The target is a thioredoxin domain-containing protein.

Target sequence: MDPKTTNLVTKRERTIWADSWLYCEAPKLEVETWLSDVPDTKDKYILVEFWGTYCPPCRRSIPILNGFRKKFKDELVVIGISHEPVDVVKNFKEYKIEYYSAVDTQERMKKKLNVFGIPHIIIIEPKYGCIVWEGFPLLKGYELTEQTIEKILAVERKEKGK

Starting binder sequence: MELFDLIKKLKSYMKLDAENPDMMKPSAAKLAERIEKLKKKAKEEDDEEAVKLAEEILKKIKQ

Predicted complex (target, then binder):
Amino acid sequence: MDPKTTNLVTKRERTIWADSWLYCEAPKLEVETWLSDVPDTKDKYILVEFWGTYCPPCRRSIPILNGFRKKFKDELVVIGISHEPVDVVKNFKEYKIEYYSAVDTQERMKKKLNVFGIPHIIIIEPKYGCIVWEGFPLLKGYELTEQTIEKILAVERKEKGK
Amino acid sequence: MELFDLIKKLKSYMKLDAENPDMMKPSAAKLAERIEKLKKKAKEEDDEEAVKLAEEILKKIKQ
């Protein structure tokens, strides 16, 4: 193990169930139907989760994403996008979705990212629209947590504080 | 949008990821590919400072 603290990368990769678009401009945010209000994403980070009602780890992520929305709503827009028909998602009552919710049966963003396992999250930074976090939010050892979000948000907070 | 500012911003996220054990761990090959594309665009736009920053990042990746 190289003890240098200034390395920009490691030799290890973590598994994701999609093509990696880390540090690339995200696909355009396109959906068929908003089940919630349409979010105002101007000057905010955007967290997109691709999910489905039949998917147990997706269901487990819902309260976590509710928490992110509640804690970070001034800086972060949280959006769940399902490929399922509107009625399927609307009739899903096991958990209350408190963040923005949309349906895209054509899977426009999902296909461009080649997502083959859900849930899959991307986090998009506000200035250039680049992906700065991607993957399975519940991956052991690499979970997407509030502390993870705080560290990401700090990049823009530091820039503004100058 | 200036390429220097974009590359500088990405470097900040790369450093965040590299310094935190629970963050993204991009492969050197994937990161280098992205930075090489940005360097190429910077050369086409004659943005000398963006080229130098991209080269600095690439050198650190290859260490």

Nothing here has been measured: all structures and effects on binding are computed predictions.

## Candidate 1: D22E

D22E, in the binder's loop, leaves computed binding about the same. Asp22 only grazes the target, whereas the longer glutamate forms a salt bridge with target Lys151. The new ion pair brings no evident benefit, and the starting design remains the template.

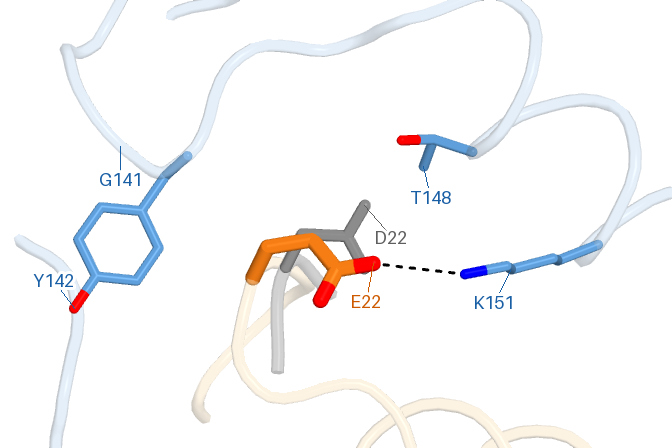
D22E near target Gly141, Tyr142, Thr148 and Lys151, with the old side chain in gray, the new one in orange and target residues in blue. Each close-up shows one of several predicted models, with close polar atoms joined by dashes; the text goes by what most predictions agree on, which may be fewer bonds.

## Candidate 2: D17W/M23R/R34I

D17W/M23R/R34I is predicted to impair binding severely. In the template, Asp17 of helix 1 brushes target Tyr23, loop residue Met23 rests on target Thr148 and Ile152, and Arg34 of helix 2 hydrogen-bonds to the backbone of target Tyr23. The candidate cannot be placed reliably on the target, so its contacts offer no explanation.

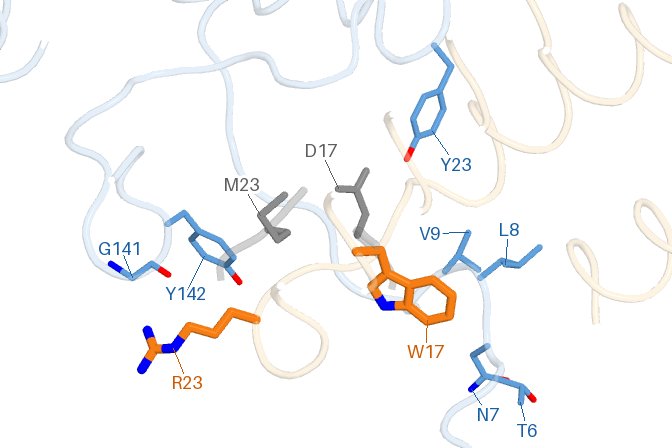
M23R and D17W laid onto the template's pose, with target Thr6, Asn7, Leu8, Val9, Tyr23, Gly141 and Tyr142.

## Candidate 3: L6K/K60Q

With L6K/K60Q the modelled interface improves, and this candidate becomes the template. In helix 1, Lys6 keeps the leucine's contact with target Tyr128 and adds a salt bridge to target Glu25. Lysine plausibly suits the site because its methylene chain can lie against a ring while its tip reaches an acid. In helix 3, Gln60 touches target Leu8 as its predecessor does, and elsewhere binder Arg34 gains a hydrogen bond to target Ser20. Neither mutation is tested alone.

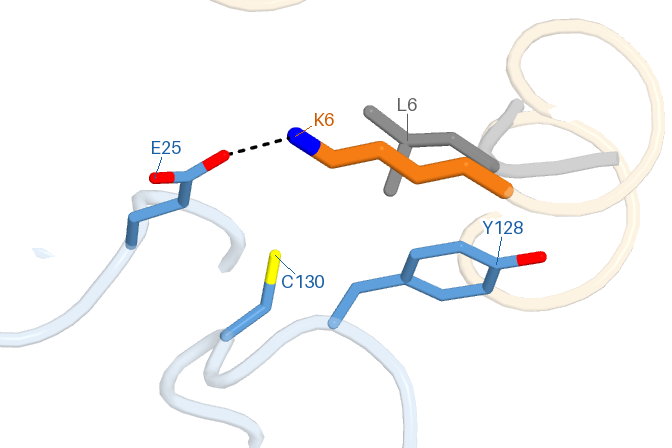
L6K with target Glu25, Tyr128 and Cys130.

## Candidate 4: M14I

M14I, in helix 1, is predicted to improve binding and is carried forward. Methionine contacts target Tyr23, while isoleucine meets both that ring and target Leu8. A compact, branched side chain may fit this nonpolar patch better, and it has less flexibility to lose on binding.

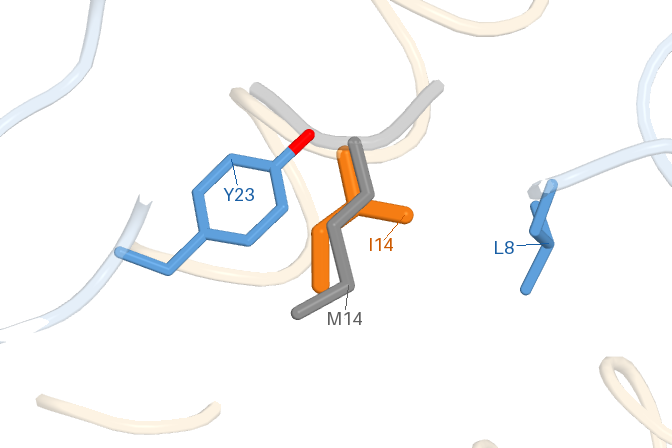
M14I with target Leu8 and Tyr23.

## Candidate 5: S12K/M24L/R34K

Computed binding goes up when S12K/M24L/R34K is introduced, making this the new template. In helix 1, Ser12 hardly reaches target Val155, but Lys12 lies against it and pairs with target Glu159. In the loop, Met24 contacts target Arg14, whereas Leu24 settles on target Leu139 and Tyr142, more natural partners for a hydrocarbon.

In helix 2, Lys34 preserves the arginine's hydrogen bonds to target Ser20 and the backbone of target Ser20 and Leu22, while its packing moves from target Ser20, Trp21 and Cys24 to Leu22. The gain belongs to the mutations as a set.

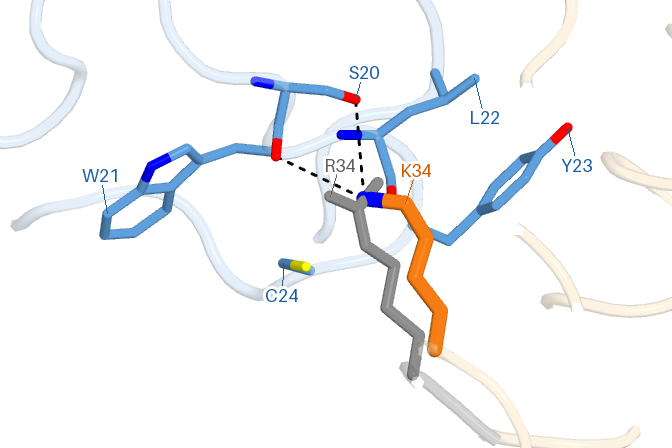
R34K with target Ser20, Trp21, Leu22, Tyr23 and Cys24.

## Candidate 6: L24G/K34V

The L24G/K34V candidate is expected to be a weaker binder and is set aside. Glycine gives up the loop's packing against target Leu139 and Tyr142. Val34 touches target Tyr23, but its side chain cannot donate the lysine's hydrogen bonds. Either loss could account for the decline.

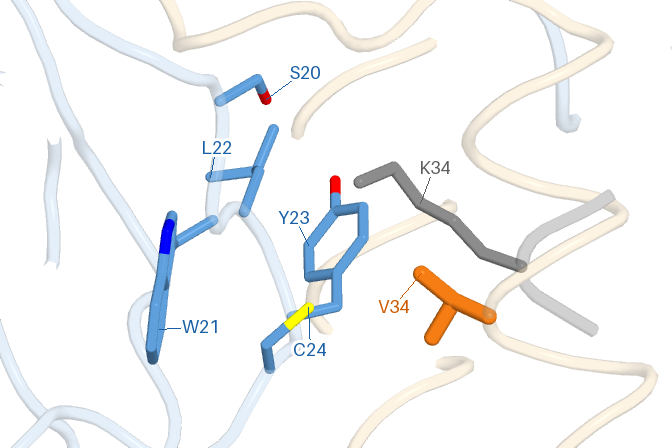
K34V with target Ser20, Trp21, Leu22, Tyr23 and Cys24.

## Candidate 7: K25N

After the loop mutation K25N, the modelled interaction gets much weaker, and the template stands. Lys25 has no persistent partner, and Asn25 merely skims target Arg12. Binder Met23 and Leu24 even gain contacts, with target Ile152 and Trp133 respectively, so the contacts do not explain the result.

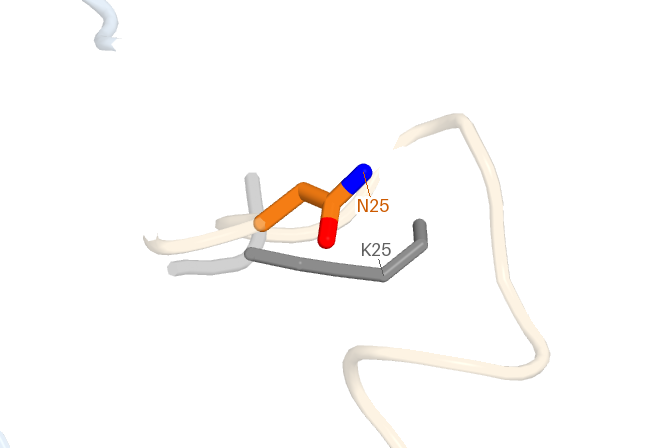
K25N, with no target residue near enough to be drawn.

## Candidate 8: D17H/L24N/K30E

D17H/L24N/K30E has little net effect on predicted binding and is not adopted. His17 keeps the aspartate's hydrogen bond to target Tyr23, adds another to the backbone of target Val132 and touches target Leu22. Asn24 trades contact with target Leu139 for a hydrogen bond to the backbone of target Thr15. Position 30, in helix 2, stays peripheral. Gains and losses may cancel.

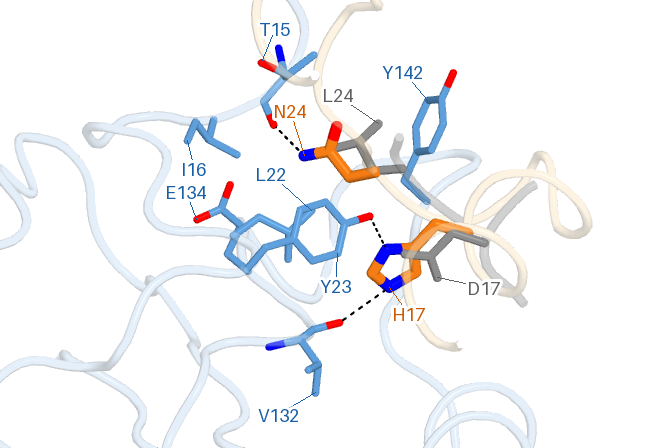
L24N and D17H with target Thr15, Ile16, Leu22, Tyr23, Val132, Glu134 and Tyr142.

## Candidate 9: D5W/L24D/K34F

With D5W/L24D/K34F the modelled interface deteriorates sharply. Asp24 leaves the leucine's nonpolar patch for a salt bridge with target Arg14, but comes close to the like charge of target Glu134. Phe34 meets target Tyr23 and Cys24 without the lysine's hydrogen bonds, and Trp5 in helix 1, like the aspartate, only brushes target Tyr128. Repulsion and lost hydrogen bonds are plausible costs.

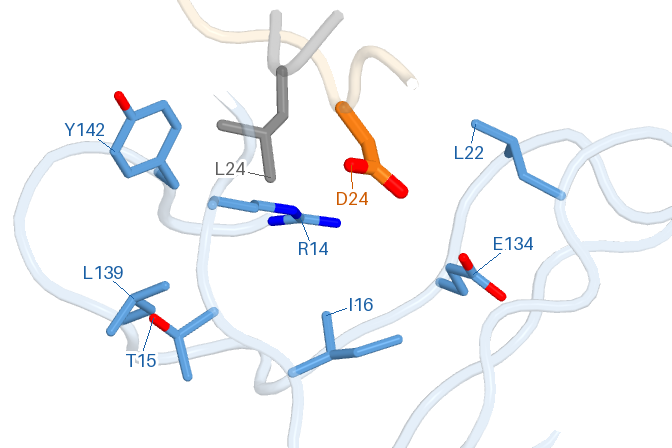
L24D with target Arg14, Thr15, Ile16, Leu22, Glu134, Leu139 and Tyr142.

## Candidate 10: K25W/K34V

K25W/K34V sends computed binding far down. Trp25 finds a new contact with target Lys11, but Val34 forfeits the hydrogen bonds to target Ser20 and Leu22. The binder shifts, and its Leu24 parts from target Tyr142. This fits a need for a donor at position 34, although replacing Lys25 is also costly by itself in candidate 7.

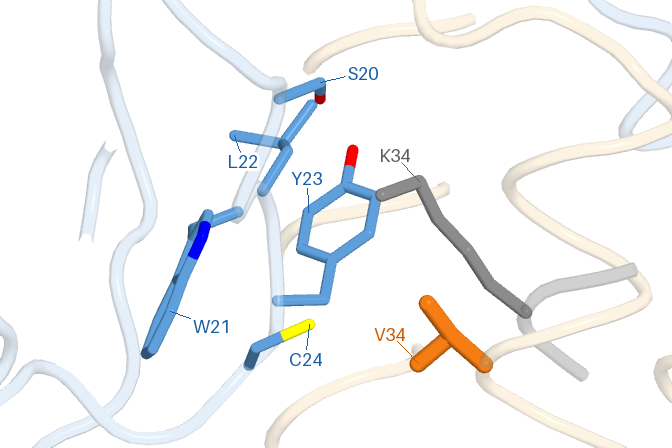
K34V beside target Ser20, Trp21, Leu22, Tyr23 and Cys24.

## Candidate 11: K12Y/L16N/L24F

K12Y/L16N/L24F is expected to give a far weaker binder. It removes the charge that pairs with target Glu159, puts a polar group where Leu16 of helix 1 lies on target Lys151 and Ile152, and enlarges the residue facing target Leu139 and Tyr142. No dependable model of the complex emerges, so the cause remains open.

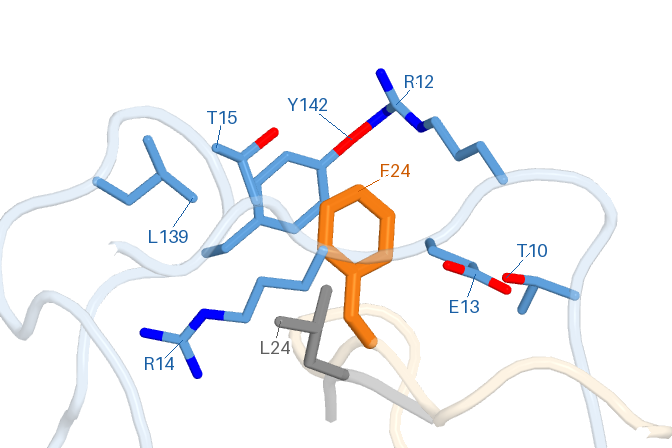
L24F with target Thr10, Arg12, Glu13, Arg14, Thr15, Leu139 and Tyr142.

## Candidate 12: I14F

I14F alone is predicted to impair binding greatly. Phenylalanine contacts target Tyr23, as isoleucine does, but binder Lys6, Met23 and Leu24 lose their packing against target Glu25, Lys151 and Tyr142 respectively. New contacts, including a hydrogen bond from binder Asp5 to target Tyr128, do not compensate. The ring is probably too bulky to fit without disturbing the wider interface.

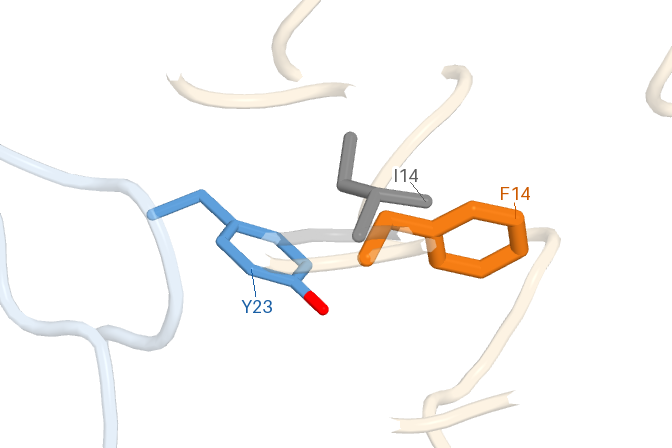
I14F with target Tyr23.

## Candidate 13: D5L/L16Y/L31K

With D5L/L16Y/L31K, the modelled interaction gets far weaker. Tyr16 leaves the leucine's site on target Lys151 and Ile152 to touch target Val155 and hydrogen-bond to target Lys158. In helix 2, Lys31 loses the leucine's contact with target Tyr23, which binder Pro26 also releases. Position 5 remains marginal. Poorer nonpolar packing at both sites is a likely cause.

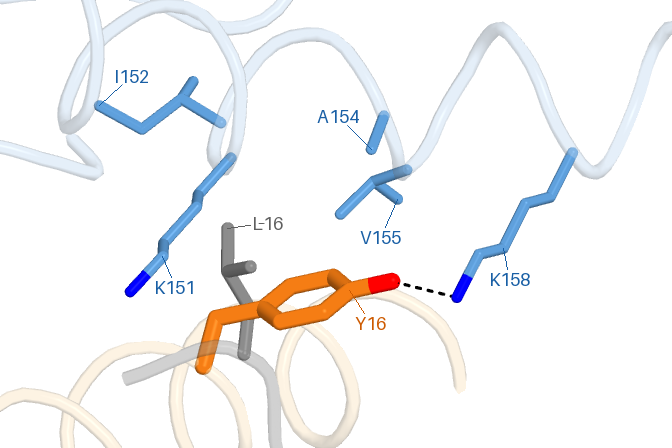
L16Y with target Lys151, Ile152, Ala154, Val155 and Lys158.

## Candidate 14: M23H/P26W

The loop mutations M23H/P26W bring computed binding down steeply. His23 contacts target Tyr142 in place of Thr148 and Lys151, while Trp26 keeps target Leu22 but loses Tyr23. Binder Asp17 also loses its hydrogen bond to that tyrosine. Proline's rigid ring may help shape the loop, though its share of the effect is not isolated.

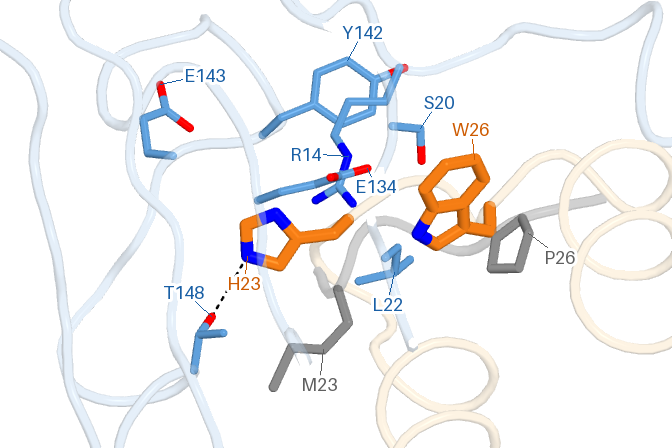
P26W and M23H with target Arg14, Ser20, Leu22, Glu134, Tyr142, Glu143 and Thr148.

## Candidate 15: Y13Q/D22T/P26N

Y13Q/D22T/P26N is predicted to impair binding severely. In the template, Tyr13 of helix 1 sits among target Tyr45, Glu125, Val132 and Val155 and hydrogen-bonds to the first of these. Glutamine lacks that broad aromatic surface, and the loop loses its proline as well. Both may matter more than the peripheral Asp22, but the candidate's placement is too uncertain to tell.

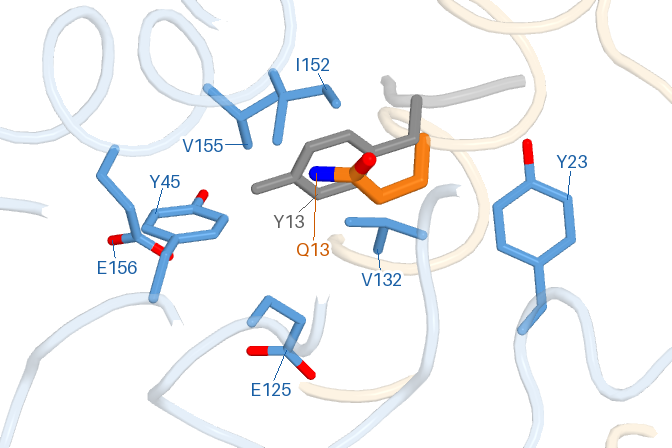
Y13Q with target Tyr23, Tyr45, Glu125, Val132, Ile152, Val155 and Glu156.

## Candidate 16: D22E/K30N/L31F

Under D22E/K30N/L31F the modelled interface deteriorates markedly. Positions 22 and 30 make little or no contact before or after, whereas Phe31 meets target Val9 instead of Tyr23. Binder Leu24 also loses target Tyr142. Since D22E is neutral in the starting design, suspicion falls on L31F, without clearing K30N.

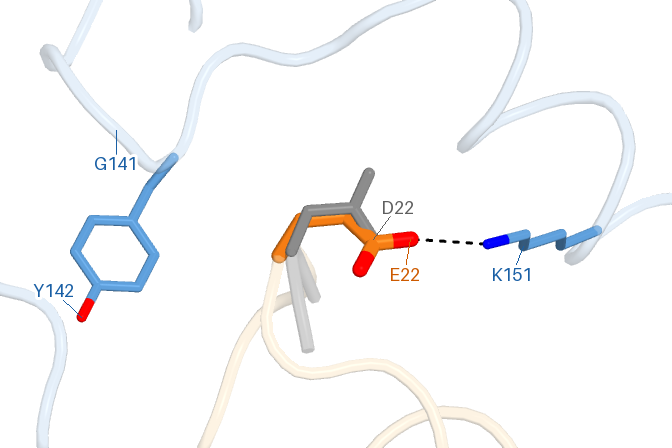
D22E with target Gly141, Tyr142 and Lys151.

## Candidate 17: K6R/D22S

The K6R/D22S candidate is expected to be a much weaker binder. Arg6 retains the salt bridge to target Glu25 and adds contact with target Cys130, while Ser22 stays at the fringe. However, the binder moves, and its Lys9, Met23 and Pro26 lose target Tyr128, Lys151 and Tyr23 respectively. That rearrangement may outweigh new contacts with target Leu8 and Val9.

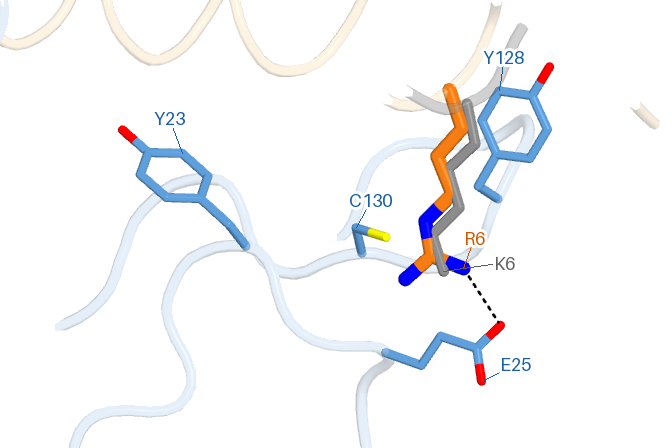
K6R with target Tyr23, Glu25, Tyr128 and Cys130.

## Candidate 18: L10M/P26Y

L10M/P26Y makes the modelled interaction much weaker. In helix 1, Met10 keeps target Tyr23 and Cys130 and extends to Glu125 and Val132. Tyr26 hydrogen-bonds to target Ser20 and Glu134 but loses the proline's contact with target Tyr23. Packing of binder Lys6 on target Glu25 and binder Leu24 on target Tyr142 also lapses, suggesting that the local gains come at the expense of overall fit.

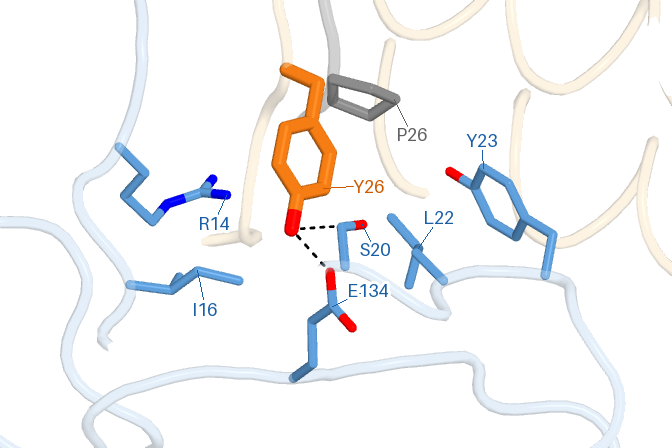
P26Y with target Arg14, Ile16, Ser20, Leu22, Tyr23 and Glu134.

## Candidate 19: N20E

With N20E, in the loop, computed binding goes down sharply. Asn20 lies against target Lys151 and hydrogen-bonds to it, and glutamate turns that bond into a salt bridge. Binder Lys6 loses its packing against target Glu25, but the contacts do not readily explain so large a drop.

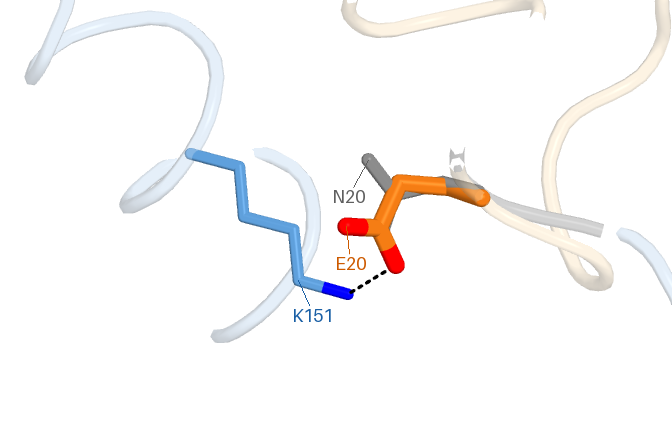
N20E with target Lys151.

## The final design and the target's preferences

Candidate 5 is the best design overall. It carries L6K/S12K/M14I/M24L/R34K/K60Q and is expected to be a far stronger binder than the starting design.

Final binder sequence: MELFDKIKKLKKYIKLDAENPDMLKPSAAKLAEKIEKLKKKAKEEDDEEAVKLAEEILKQIKQ

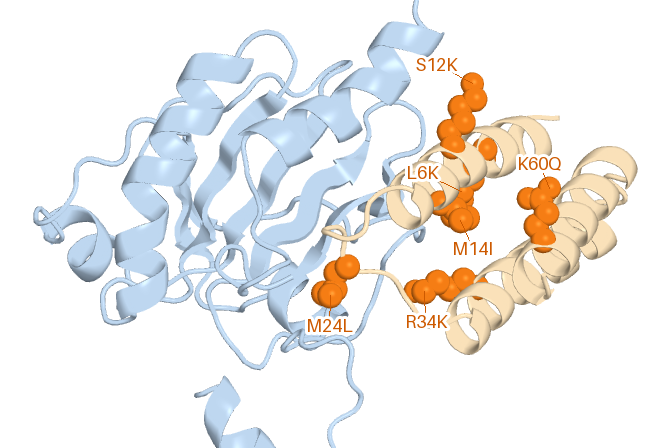
The final complex, with the target in pale blue, the binder in pale orange and side chains that differ from the start as orange spheres.

The predictions favor a binder that surrounds target Tyr23 with moderately sized nonpolar side chains (Leu10, Ile14, Pro26 and Leu31) and offers it a hydrogen bond from position 17. The evidence is cleanest at position 14, where isoleucine outperforms methionine and phenylalanine. Binder Tyr13, Leu16 and Met23 extend the packing onto the target helix bearing Lys151 and Val155, and Leu24 covers target Leu139 and Tyr142.

Around this core, the favored design has lysines at positions 6, 9 and 12, facing target Glu25, Glu156 and Glu159. It also has a neutral amide at 20 and a long, positively charged hydrogen-bond donor at 34, and it keeps Lys25, whose role is unexplained.

The predictions argue directly against phenylalanine at 14, glutamate at 20 and asparagine at 25. From combined mutations, and so with less certainty, they also discourage aromatic or polar replacements at 16, 26 and 31, an acid at 24 and nonpolar residues at 34. An added salt bridge or hydrogen bond is no assurance of better predicted binding, particularly when existing packing is lost.